Substitutions in an antibody Fv directed at the copper chaperone CopZ

The target is the copper chaperone CopZ from Bacillota: MAEVTLQVEGMSCNHCKMSVERALKNLDGVTAATVDLGARTAHVTYDSSRVDIEAMKKAISDAGYEVK

The starting design is an antibody Fv: VH: EVQLVESGGGLVQPGGSLRLSCAASGFTISDSLMNWVRQAPGKGLEWVGEIHKTLKYITTHYAESVKGRFTISRDDSKNSLYLQMNSLKTEDTAVYYCARAYSGYYDEDNPGYGEAPWGQGTTVTVSS VL: DIVMTQTPLSLSVTPGQPASISCKSSQSLLYSDGNSGLNWVLQKPGQSPQRLIYEASNRFSGVPDRFSGSGSGTDFTLKISRVEAEDVGVYYCMQEFELPTFGQGTKLEIK

Predicted complex (target, then binder):
């Protein structure tokens, strides 16, 4: 299992946090996703053979946010 | 000082329309999740709907009792929130409040950001 | 929709005595970070609502420390350690875990 911390812009509330976490957890190969609103980050635990960072960026973008 | 002021309430017949306004000062509504909440005479609080902007989208959600009849909008240049109420029913009679949702964190660099204010309310009466 | 159930719906308290209000949700309000999306709101007579507690246990600025919130998940409690005359009003629990819903309210009176 690999881990990554993504910098995510546009999150302002718990609704944003839940939306981003859900978008990431819906990806095949993601086992955990935790947003820190204060740090503007998403910490993701994933199987690198099943999902890559570009898929995570796309899922976050489709949810209405932006990875830096 | 953080403040919300509602206006536009009044007496209207069933089937009529009314537009409420909510003016914000001391914070920026574009950065906030904003709610409309109502209270029928002698009753408790009832959530009506919300408007929220992500980086890319503006989203709205409504209570089932008002869905399809009420529309929330905002004008960021006037720092104002609106509630357009169409096809009004007698059960829509209430005091209507605008309120800012709690953001999920406290930011000292934005005074008032940690405050989740309510307005004073504006009264809507739907009666024949 | 998440149903919020308050008990009691009314209580009458001698000044200086404690008060306790229970709020139960029909489903968990627990966020992934361990906080719960539960707020407490007070509406004093003739006034608009004002917030008291966020995330189950945190007081908003200006809220006296005699107010305390506790609980997690589905079961929550608001306590007032020593009720004062200014505490009269209707107390609502409110969830912001998803689309907001309110409890029925608990009317606090001084006897």
């Amino acid at each position: 299992m690999a881990e990554v911390t993504l910098q995510v812009e546009g999150m302002s509330c718990n609704h944003c946090k839940m939306s981003v976490e859900r978008a990431l957890k819906n990806l095949d190969g993601v086992t955990a996703a935790t947003v820190d609103l204060g740090a503007r980050t998403a910490h993701v635990t994933y199987d690198s053979s099943r999902v890559d960072i570009e898929a995570m960026k796309k899922a976050i973008s489709d949810a209405g946010y932006e990875v830096k | 000082e953080v403040q919300l002021v509602e206006s536009g309430g009044g007496l209207v017949q069933p089937g009529g329309s009314l537009r409420l306004s909510c003016a914000a000062s001391g914070f920026t509504i574009s950065d906030s999740l904003m709610n409309w909440v109502r209270q029928a005479p002698g009753k408790g609080l009832e959530w009506v709907g919300e408007i929220h902007k992500t980086l890319k989208y503006i989203t709205t959600h409504y209570a089932e009792s008002v869905k399809g009849r009420f529309t929330i909008s905002r004008d960021d240049s006037k720092n104002s929130l609106y509630l357009q109420m169409n096809s009004l029913k007698t059960e829509d009679t209430a005091v209507y409040y605008c309120a800012r949702a709690y953001s999920g964190y406290y930011d000292e660099d934005n005074p008032g950001y940690g405050e989740a204010p309510w307005g004073q309310g504006t009264t809507v009466t739907v009666s024949s | 929709d998440i149903v919020m159930t308050q008990t009691p719906l009314s209580l009458s308290v001698t000044p200086g005595q404690p008060a306790s209000i229970s709020c139960k949700s029909s489903q968990s309000l627990l966020y992934s970070d361990g906080n719960s999306g539960l707020n407490w709101v007070l509406q004093k007579p003739g006034q608009s609502p004002q917030r008291l507690i966020y995330e189950a246990s945190n007081r908003f600025s200006g809220v006296p420390d005699r107010f305390s919130g506790s609980g997690s998940g589905t079961d929550f409690t608001l306590k007032i350690s020593r009720v004062e005359a200014e505490d009269v009003g209707v107390y609502y629990c409110m969830q912001e875990f998803e689309l907001p819903t309110f409890g029925q309210g608990t009317k606090l009176e001084i006897k």

All structures and binding outcomes described here are predicted by computation, and none has been measured. Numbering is sequential along each chain, with H: and L: marking the binder's heavy and light chains and target residues left unprefixed.

(1) The first mutant carries L:S32N in CDR-L1, where the serine hydrogen-bonds to K17 and E21 on a target helix. Set against the starting design, it is predicted to be a weaker binder. No reliable bound arrangement emerges, so the cause is uncertain, but the amide of asparagine may be unable to reproduce the bonding geometry of the short hydroxyl side chain.

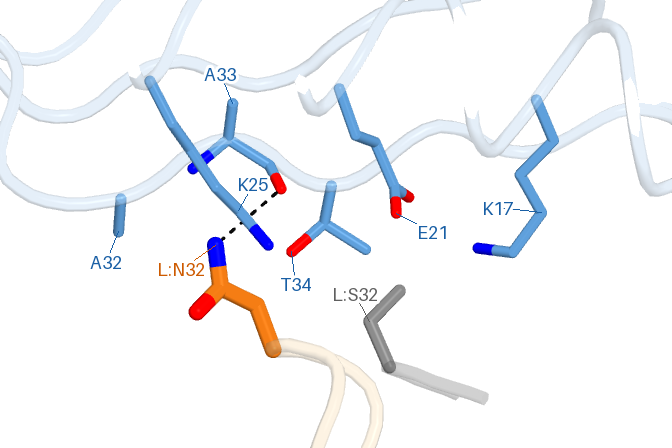
L:S32N near K17, E21 and K25, with the old side chain in gray, the new one in orange and target residues in blue. In every panel, a dashed line is a polar contact in that particular model; the description keeps to bonds found in a majority of the models.

(2) H:L55W replaces a CDR-H2 leucine that rests against Y65 and E66 and shares a main-chain hydrogen bond with G64. In this binder, the substitution reduces predicted binding. The complex cannot be modelled with confidence, and one plausible explanation is that an indole is too bulky where the two backbones run so close together.

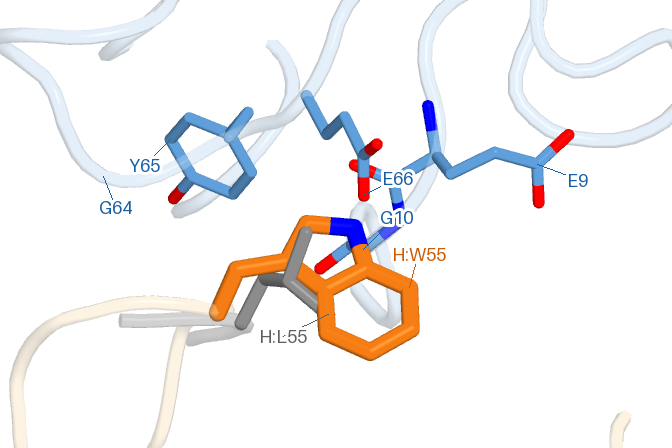
H:L55W beside G64, Y65 and E66.

(3) H:Y113E changes a CDR-H3 tyrosine that hydrogen-bonds to the backbone of S12. Where it is made, the computed affinity is roughly preserved, and the starting design is retained. The glutamate makes no lasting contact with the target, which suggests that the tyrosine's bond contributes little.

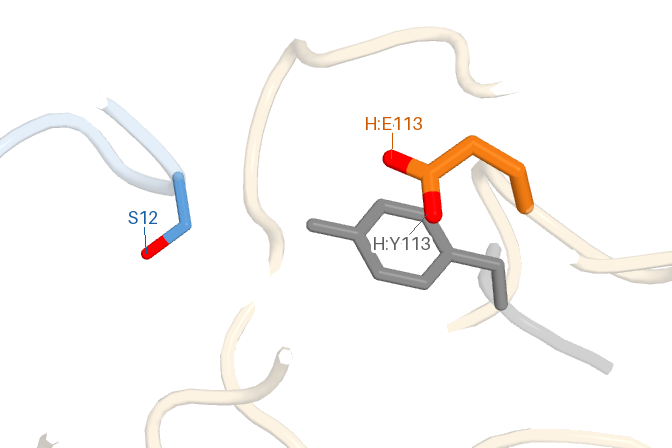
H:Y113E and target residue S12.

(4) This mutant combines H:L55Y + H:G104D + H:Y105R + L:D33R. H:L55 lies along G64 to E66 and H:Y105 against L37, while H:G104 only grazes N14 and L37, as L:D33 does K17. Relative to the starting design, the mutant is expected to bind worse. Its placement on the target is unresolved. A second aromatic at H:55 recalls mutant 2, but any of the three charge changes could also be responsible.

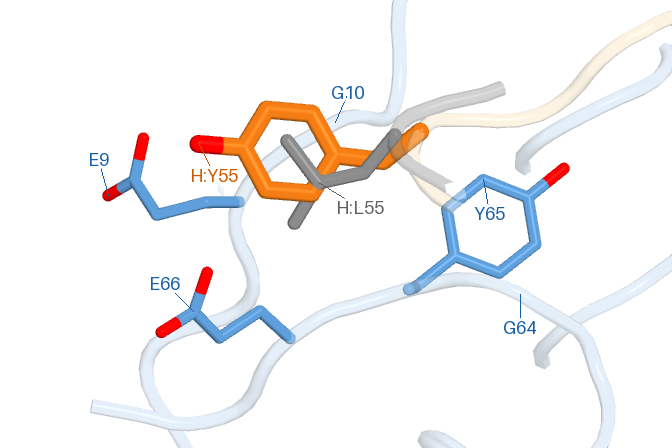
H:L55Y among E9, G10, G64, Y65 and E66.

(5) H:D31Y alters a CDR-H1 aspartate that only brushes S12. Set against the starting design, this mutant is a stronger predicted binder, and it becomes the best design so far. The backbone of H:Y31 now hydrogen-bonds to S12. Elsewhere, H:D107 gains a salt bridge with R40 and H:K56 loses its bond to S61. Since the new bond at H:31 does not involve the ring, the benefit may come from a small change in how the loops sit on the target.

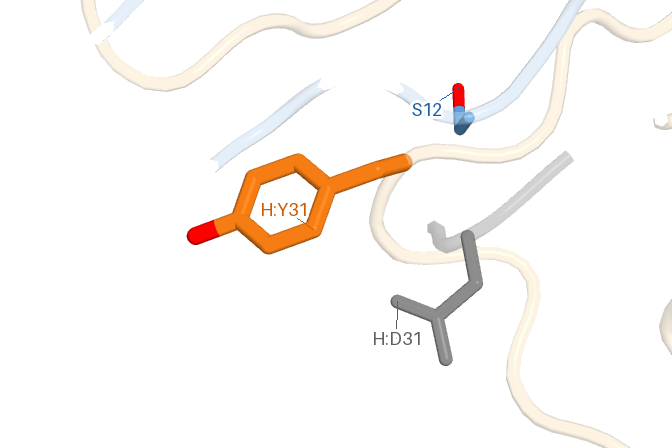
H:D31Y next to S12.

(6) H:Y102P + L:E96R + L:E98D changes a CDR-H3 tyrosine in marginal contact with C13 and N14, along with two CDR-L3 glutamates that have no consistent target partner. In this binder, the combination sharply reduces predicted binding. No dependable complex is obtained. Proline may distort CDR-H3, or the light-chain changes may unsettle CDR-L3, but these effects cannot be separated.

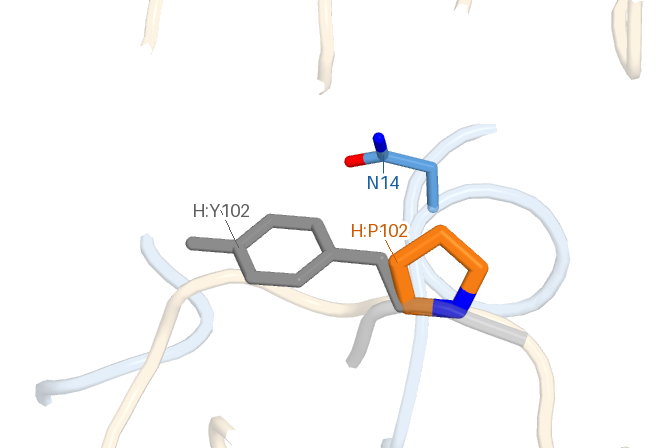
H:Y102P near N14.

(7) H:L55P acts on the CDR-H2 leucine, which at this stage touches G10 and Y65 and keeps its main-chain bond with G64. With this substitution the modelled affinity climbs, and the proline is carried forward. It lies against G10, Y65 and E66, and H:Y31 gains contact with G10. The bond to G64 disappears, consistent with proline's lack of an amide hydrogen. A compact ring that restricts the backbone may hold the loop in a shape that more than repays this loss.

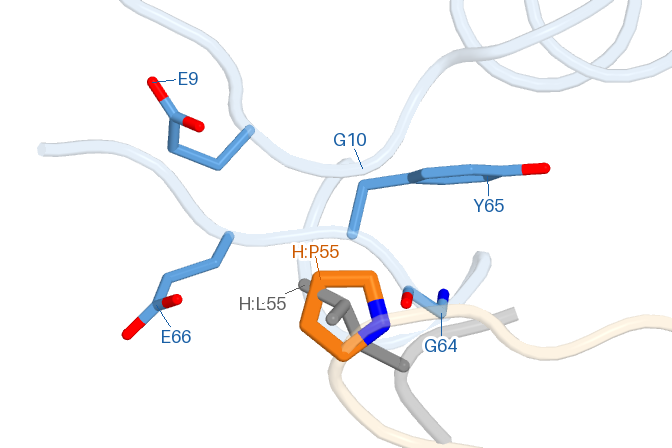
H:L55P with E9, G10, G64, Y65 and E66.

(8) In H:I29L + H:S32Q + H:K56H + H:G114Y, the main interface residue affected is H:K56, which forms a salt bridge with D62 and meets G64 through both packing and a main-chain bond. H:S32 skims S12, and the other two have no stable target contact. Relative to the best design so far, the mutant is predicted to bind better, and all four substitutions are kept. H:H56 gives up the salt bridge but retains the main-chain bond, hydrogen-bonds to S61 and E66, and sits against S61, G64 and Y65. H:Y31 gains a hydrogen bond to E9, which H:P55 now also touches. Contacts at the other three substituted sites are unchanged, so the polar histidine ring is a likely contributor, although it is not tested alone.

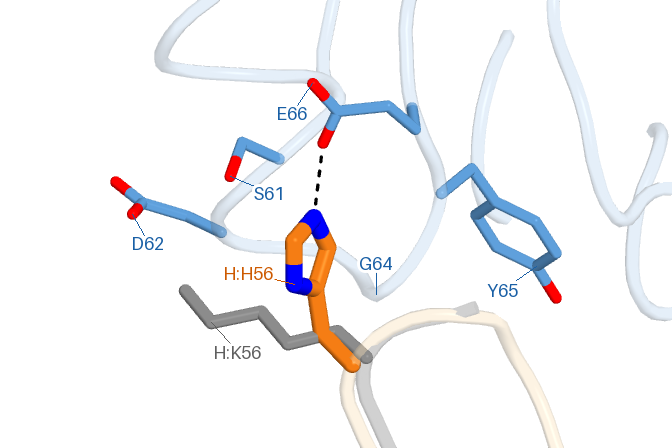
H:K56H beside S61, D62, G64, Y65 and E66.

(9) L:E98L replaces a CDR-L3 glutamate whose backbone by now hydrogen-bonds to the target's H15. Set against the best design so far, this mutant is predicted to be a much weaker binder. The leucine makes only glancing contact with H15. Because the lost bond belongs to the main chain, the effect is probably indirect, with the hydrophobic side chain shifting the loop.

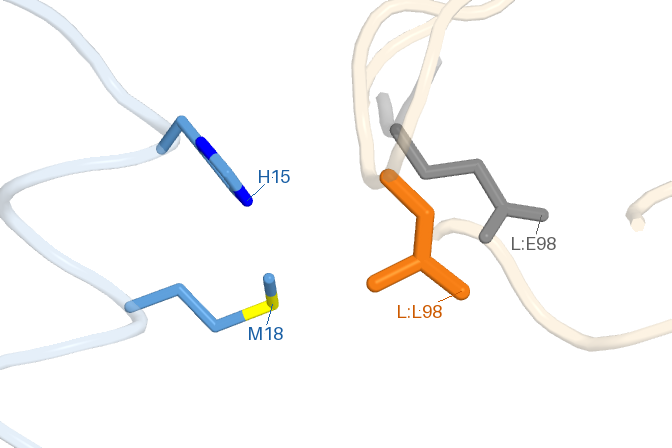
L:E98L near target residues H15 and M18.

(10) H:P55L restores leucine where proline contacts E9, G10, Y65 and E66. In this binder, the reversion greatly reduces computed binding. Leucine touches the same four residues and regains its main-chain bond with G64, and L:Y31 gains a bond to N14. However, H:H56 loses its own main-chain bond with G64, and H:Y31 loses its bond to E9. Proline therefore seems to matter through the way it positions its neighbours.

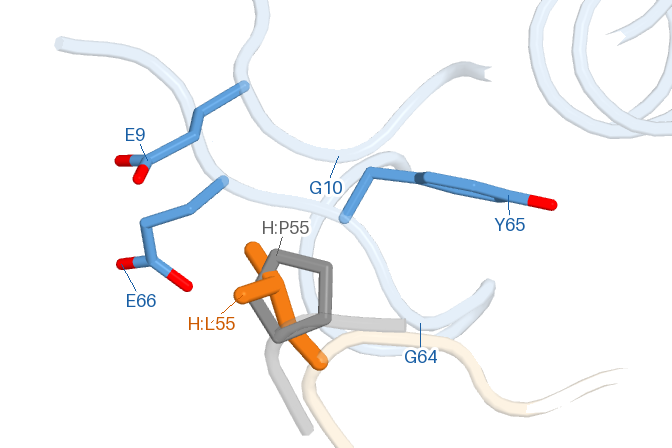
H:P55L among E9, G10, G64, Y65 and E66.

(11) H:H56Y + H:D109Y + L:E96T affects three separate patches. H:H56 bonds to S61, G64 and E66, H:D109 forms a salt bridge with R40, and the backbone of L:E96 bonds to the target's H15. Where these substitutions are made, predicted affinity falls steeply. The binder has no well-defined position on the target. Tyrosine may be too long for the histidine's site and cannot supply the charge that pairs with R40, though no single substitution can be blamed.

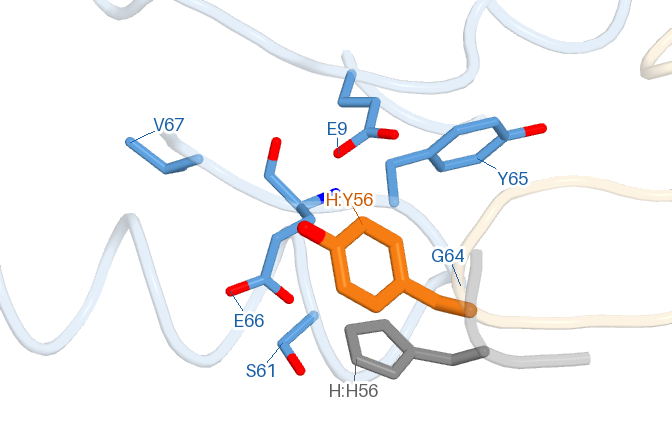
H:H56Y, laid onto the earlier design's pose, with S61, G64, Y65 and E66.

(12) H:Y31N + H:H56I + H:Y57K + H:Y105G replaces four aromatic residues. H:Y31 engages E9, G10 and S12, H:H56 and H:Y57 together cover S61 to E66, and H:Y105 lies on L37 and G38. Relative to the best design so far, the mutant is expected to bind far worse. H:N31 merely brushes S12, H:I56 packs without hydrogen bonds, H:K57 keeps the bond to the D62 backbone but leaves A63, and H:G105 loses touch with the target. H:Y106 takes over L37 and G38, and H:E108 replaces H:D107 at R40, but this rearrangement apparently cannot make up for the lost ring surfaces and bonds.

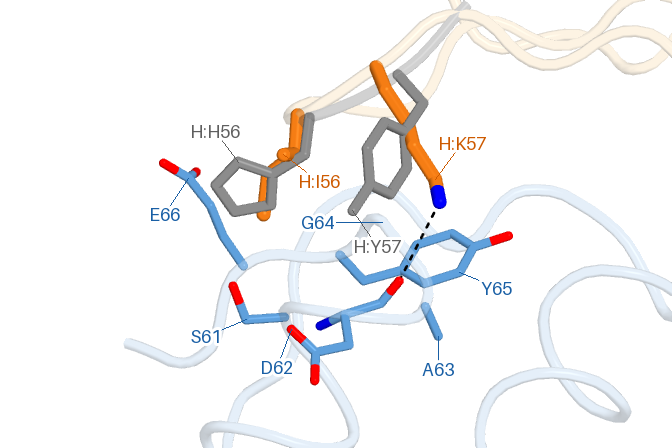
H:H56I + H:Y57K along target residues S61 to E66.

(13) L:D33R reverses the charge of a CDR-L1 aspartate in slight contact with K17. Set against the best design so far, the mutant is a far weaker binder in the prediction. It yields no trustworthy bound structure, but repulsion between arginine and K17 is a reasonable inference, since charges interact without close packing.

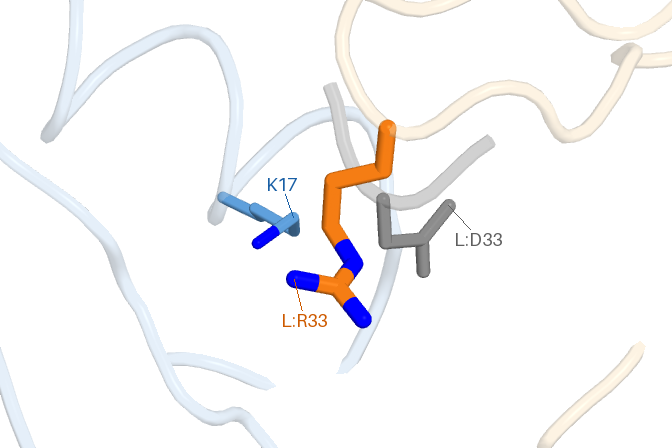
L:D33R, laid onto the earlier design's pose, beside K17.

(14) In H:Y102W + L:S32Y + L:P100L, only L:S32 has a regular target contact beforehand, a hydrogen bond to E21. In this binder, the combination boosts predicted binding, and all three substitutions are adopted. L:Y32 lies against M18 and E21, while H:W102 and L:L100 still lack stable target contacts. The ring may trade a small polar interaction for broader coverage of the helix, which asparagine in mutant 1 could not offer. Indirect help from the other two substitutions remains possible.

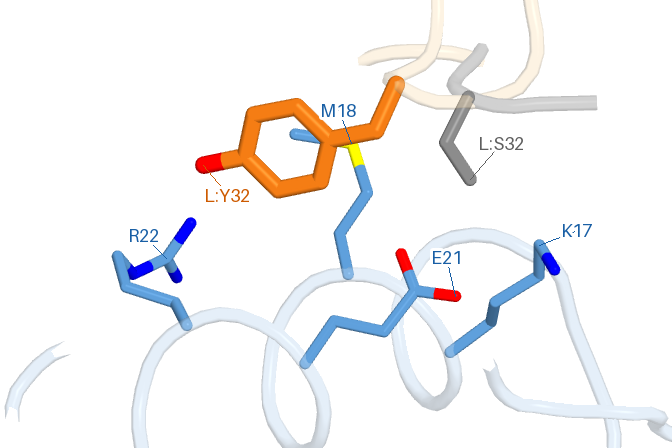
L:S32Y with K17, M18, E21 and R22.

(15) H:Q32S + H:P55L + H:H56K returns three positions to their starting residues. H:Q32 grazes S12, H:P55 contacts E9, G10, Y65 and E66, and H:H56 bonds to S61, G64 and E66. With these reversions, the computed affinity drops sharply. H:L55 keeps the packing and bonds to G64, and H:K56 bonds to S61 but no longer to G64 or E66. H:Y31 loses E9, and L:Y32 exchanges M18 for K25. The result resembles mutant 10, so the loss of proline might suffice to explain it.

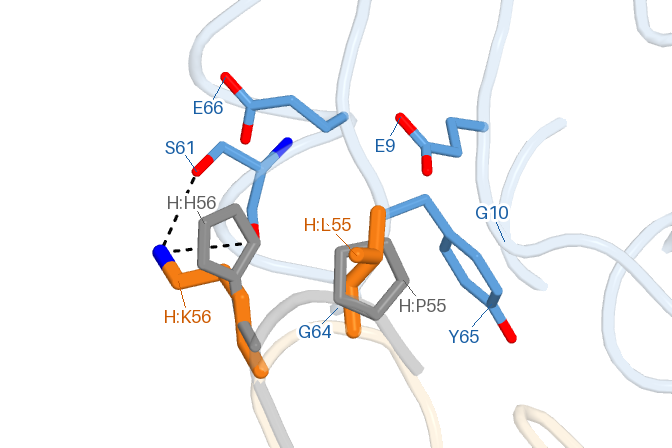
H:P55L + H:H56K near E9, G10, S61, G64, Y65 and E66.

(16) H:Y31D + H:D107S + L:Y32S + L:F97L spans both chains. H:Y31 engages E9, G10 and S12, H:D107 pairs with R40, and both light-chain rings touch M18, with L:Y32 also reaching E21. Relative to the best design so far, the mutant is predicted to bind much worse. H:D31 keeps only the backbone bond to S12, and H:S107 releases R40. L:S32 recovers its bonds to K17 and E21, and L:L97 still touches M18. An acid placed near E9, a missing salt bridge and reduced aromatic packing may all contribute.

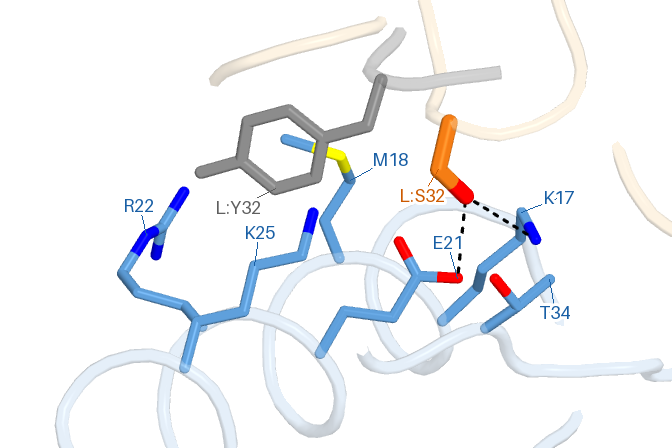
L:Y32S beside K17, M18, E21 and K25.

(17) H:Y31D + H:Y105F + H:Y106W + L:Y32N replaces four tyrosines. H:Y31 contacts E9, G10 and S12, H:Y105 covers L37 and G38, H:Y106 skims G38, and L:Y32 rests on M18 and E21. Set against the best design so far, this mutant is predicted to be a far weaker binder. Its contacts cannot be assigned with confidence. Mutants 1 and 5 cast suspicion on L:N32 and H:D31, but the two aromatic exchanges are not tested separately.

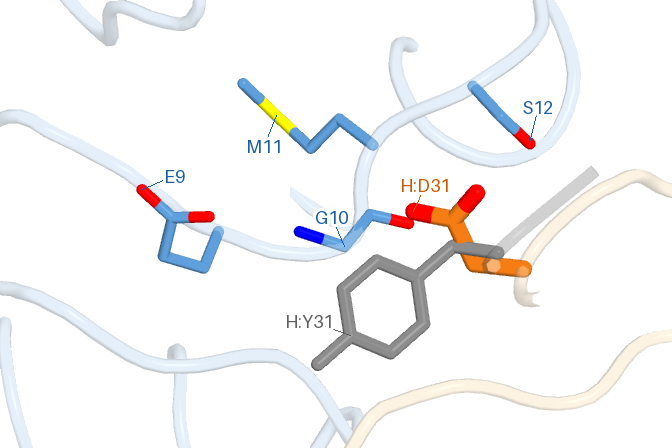
H:Y31D with E9, G10, M11 and S12.

The best design overall is mutant 14, which is predicted to bind far better than the starting design and has a confidently modelled interface. It carries H:I29L + H:D31Y + H:S32Q + H:L55P + H:K56H + H:Y102W + H:G114Y + L:S32Y + L:P100L.

Its sequence is: VH: EVQLVESGGGLVQPGGSLRLSCAASGFTLSYQLMNWVRQAPGKGLEWVGEIHKTPHYITTHYAESVKGRFTISRDDSKNSLYLQMNSLKTEDTAVYYCARAWSGYYDEDNPGYYEAPWGQGTTVTVSS VL: DIVMTQTPLSLSVTPGQPASISCKSSQSLLYYDGNSGLNWVLQKPGQSPQRLIYEASNRFSGVPDRFSGSGSGTDFTLKISRVEAEDVGVYYCMQEFELLTFGQGTKLEIK

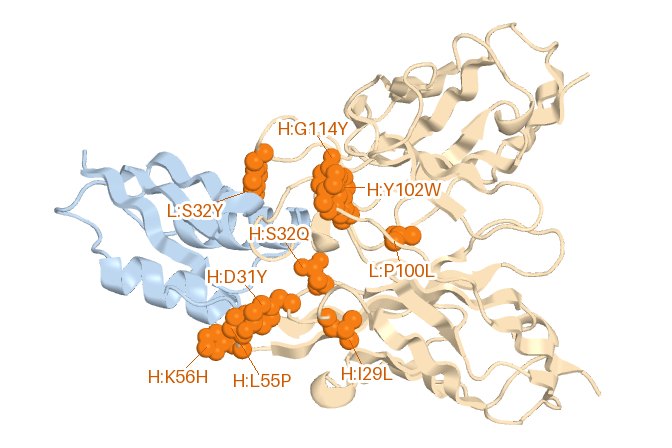
The whole final complex, with the target in pale blue, the binder in pale orange and side chains that differ from the start as orange spheres.

The predictions favor a binder that fits closely against two neighbouring stretches of CopZ, E9 to S12 and S61 to E66. Each includes a glycine, whose exposed backbone plausibly suits contact with rings. Single substitutions support tyrosine at H:31 and a compact, rigid proline at H:55. Histidine at H:56 and tyrosine at H:57 combine packing with hydrogen bonding, although the evidence for them comes from grouped changes.

Around this core, the modelled interface favors an aromatic at H:105 over L37 and G38, and acidic residues at H:107 and H:109 facing R40. On the helix running from N14 to E21, it favors aromatics at L:31, L:32 and L:97 around M18, glutamate at L:98 near the target's H15, and aspartate at L:33, which forms a salt bridge with K17 in the final design. The predictions argue against leucine or a bulky aromatic at H:55, asparagine at L:32, a positive charge at L:33, leucine at L:98, and the removal of several interface rings at once.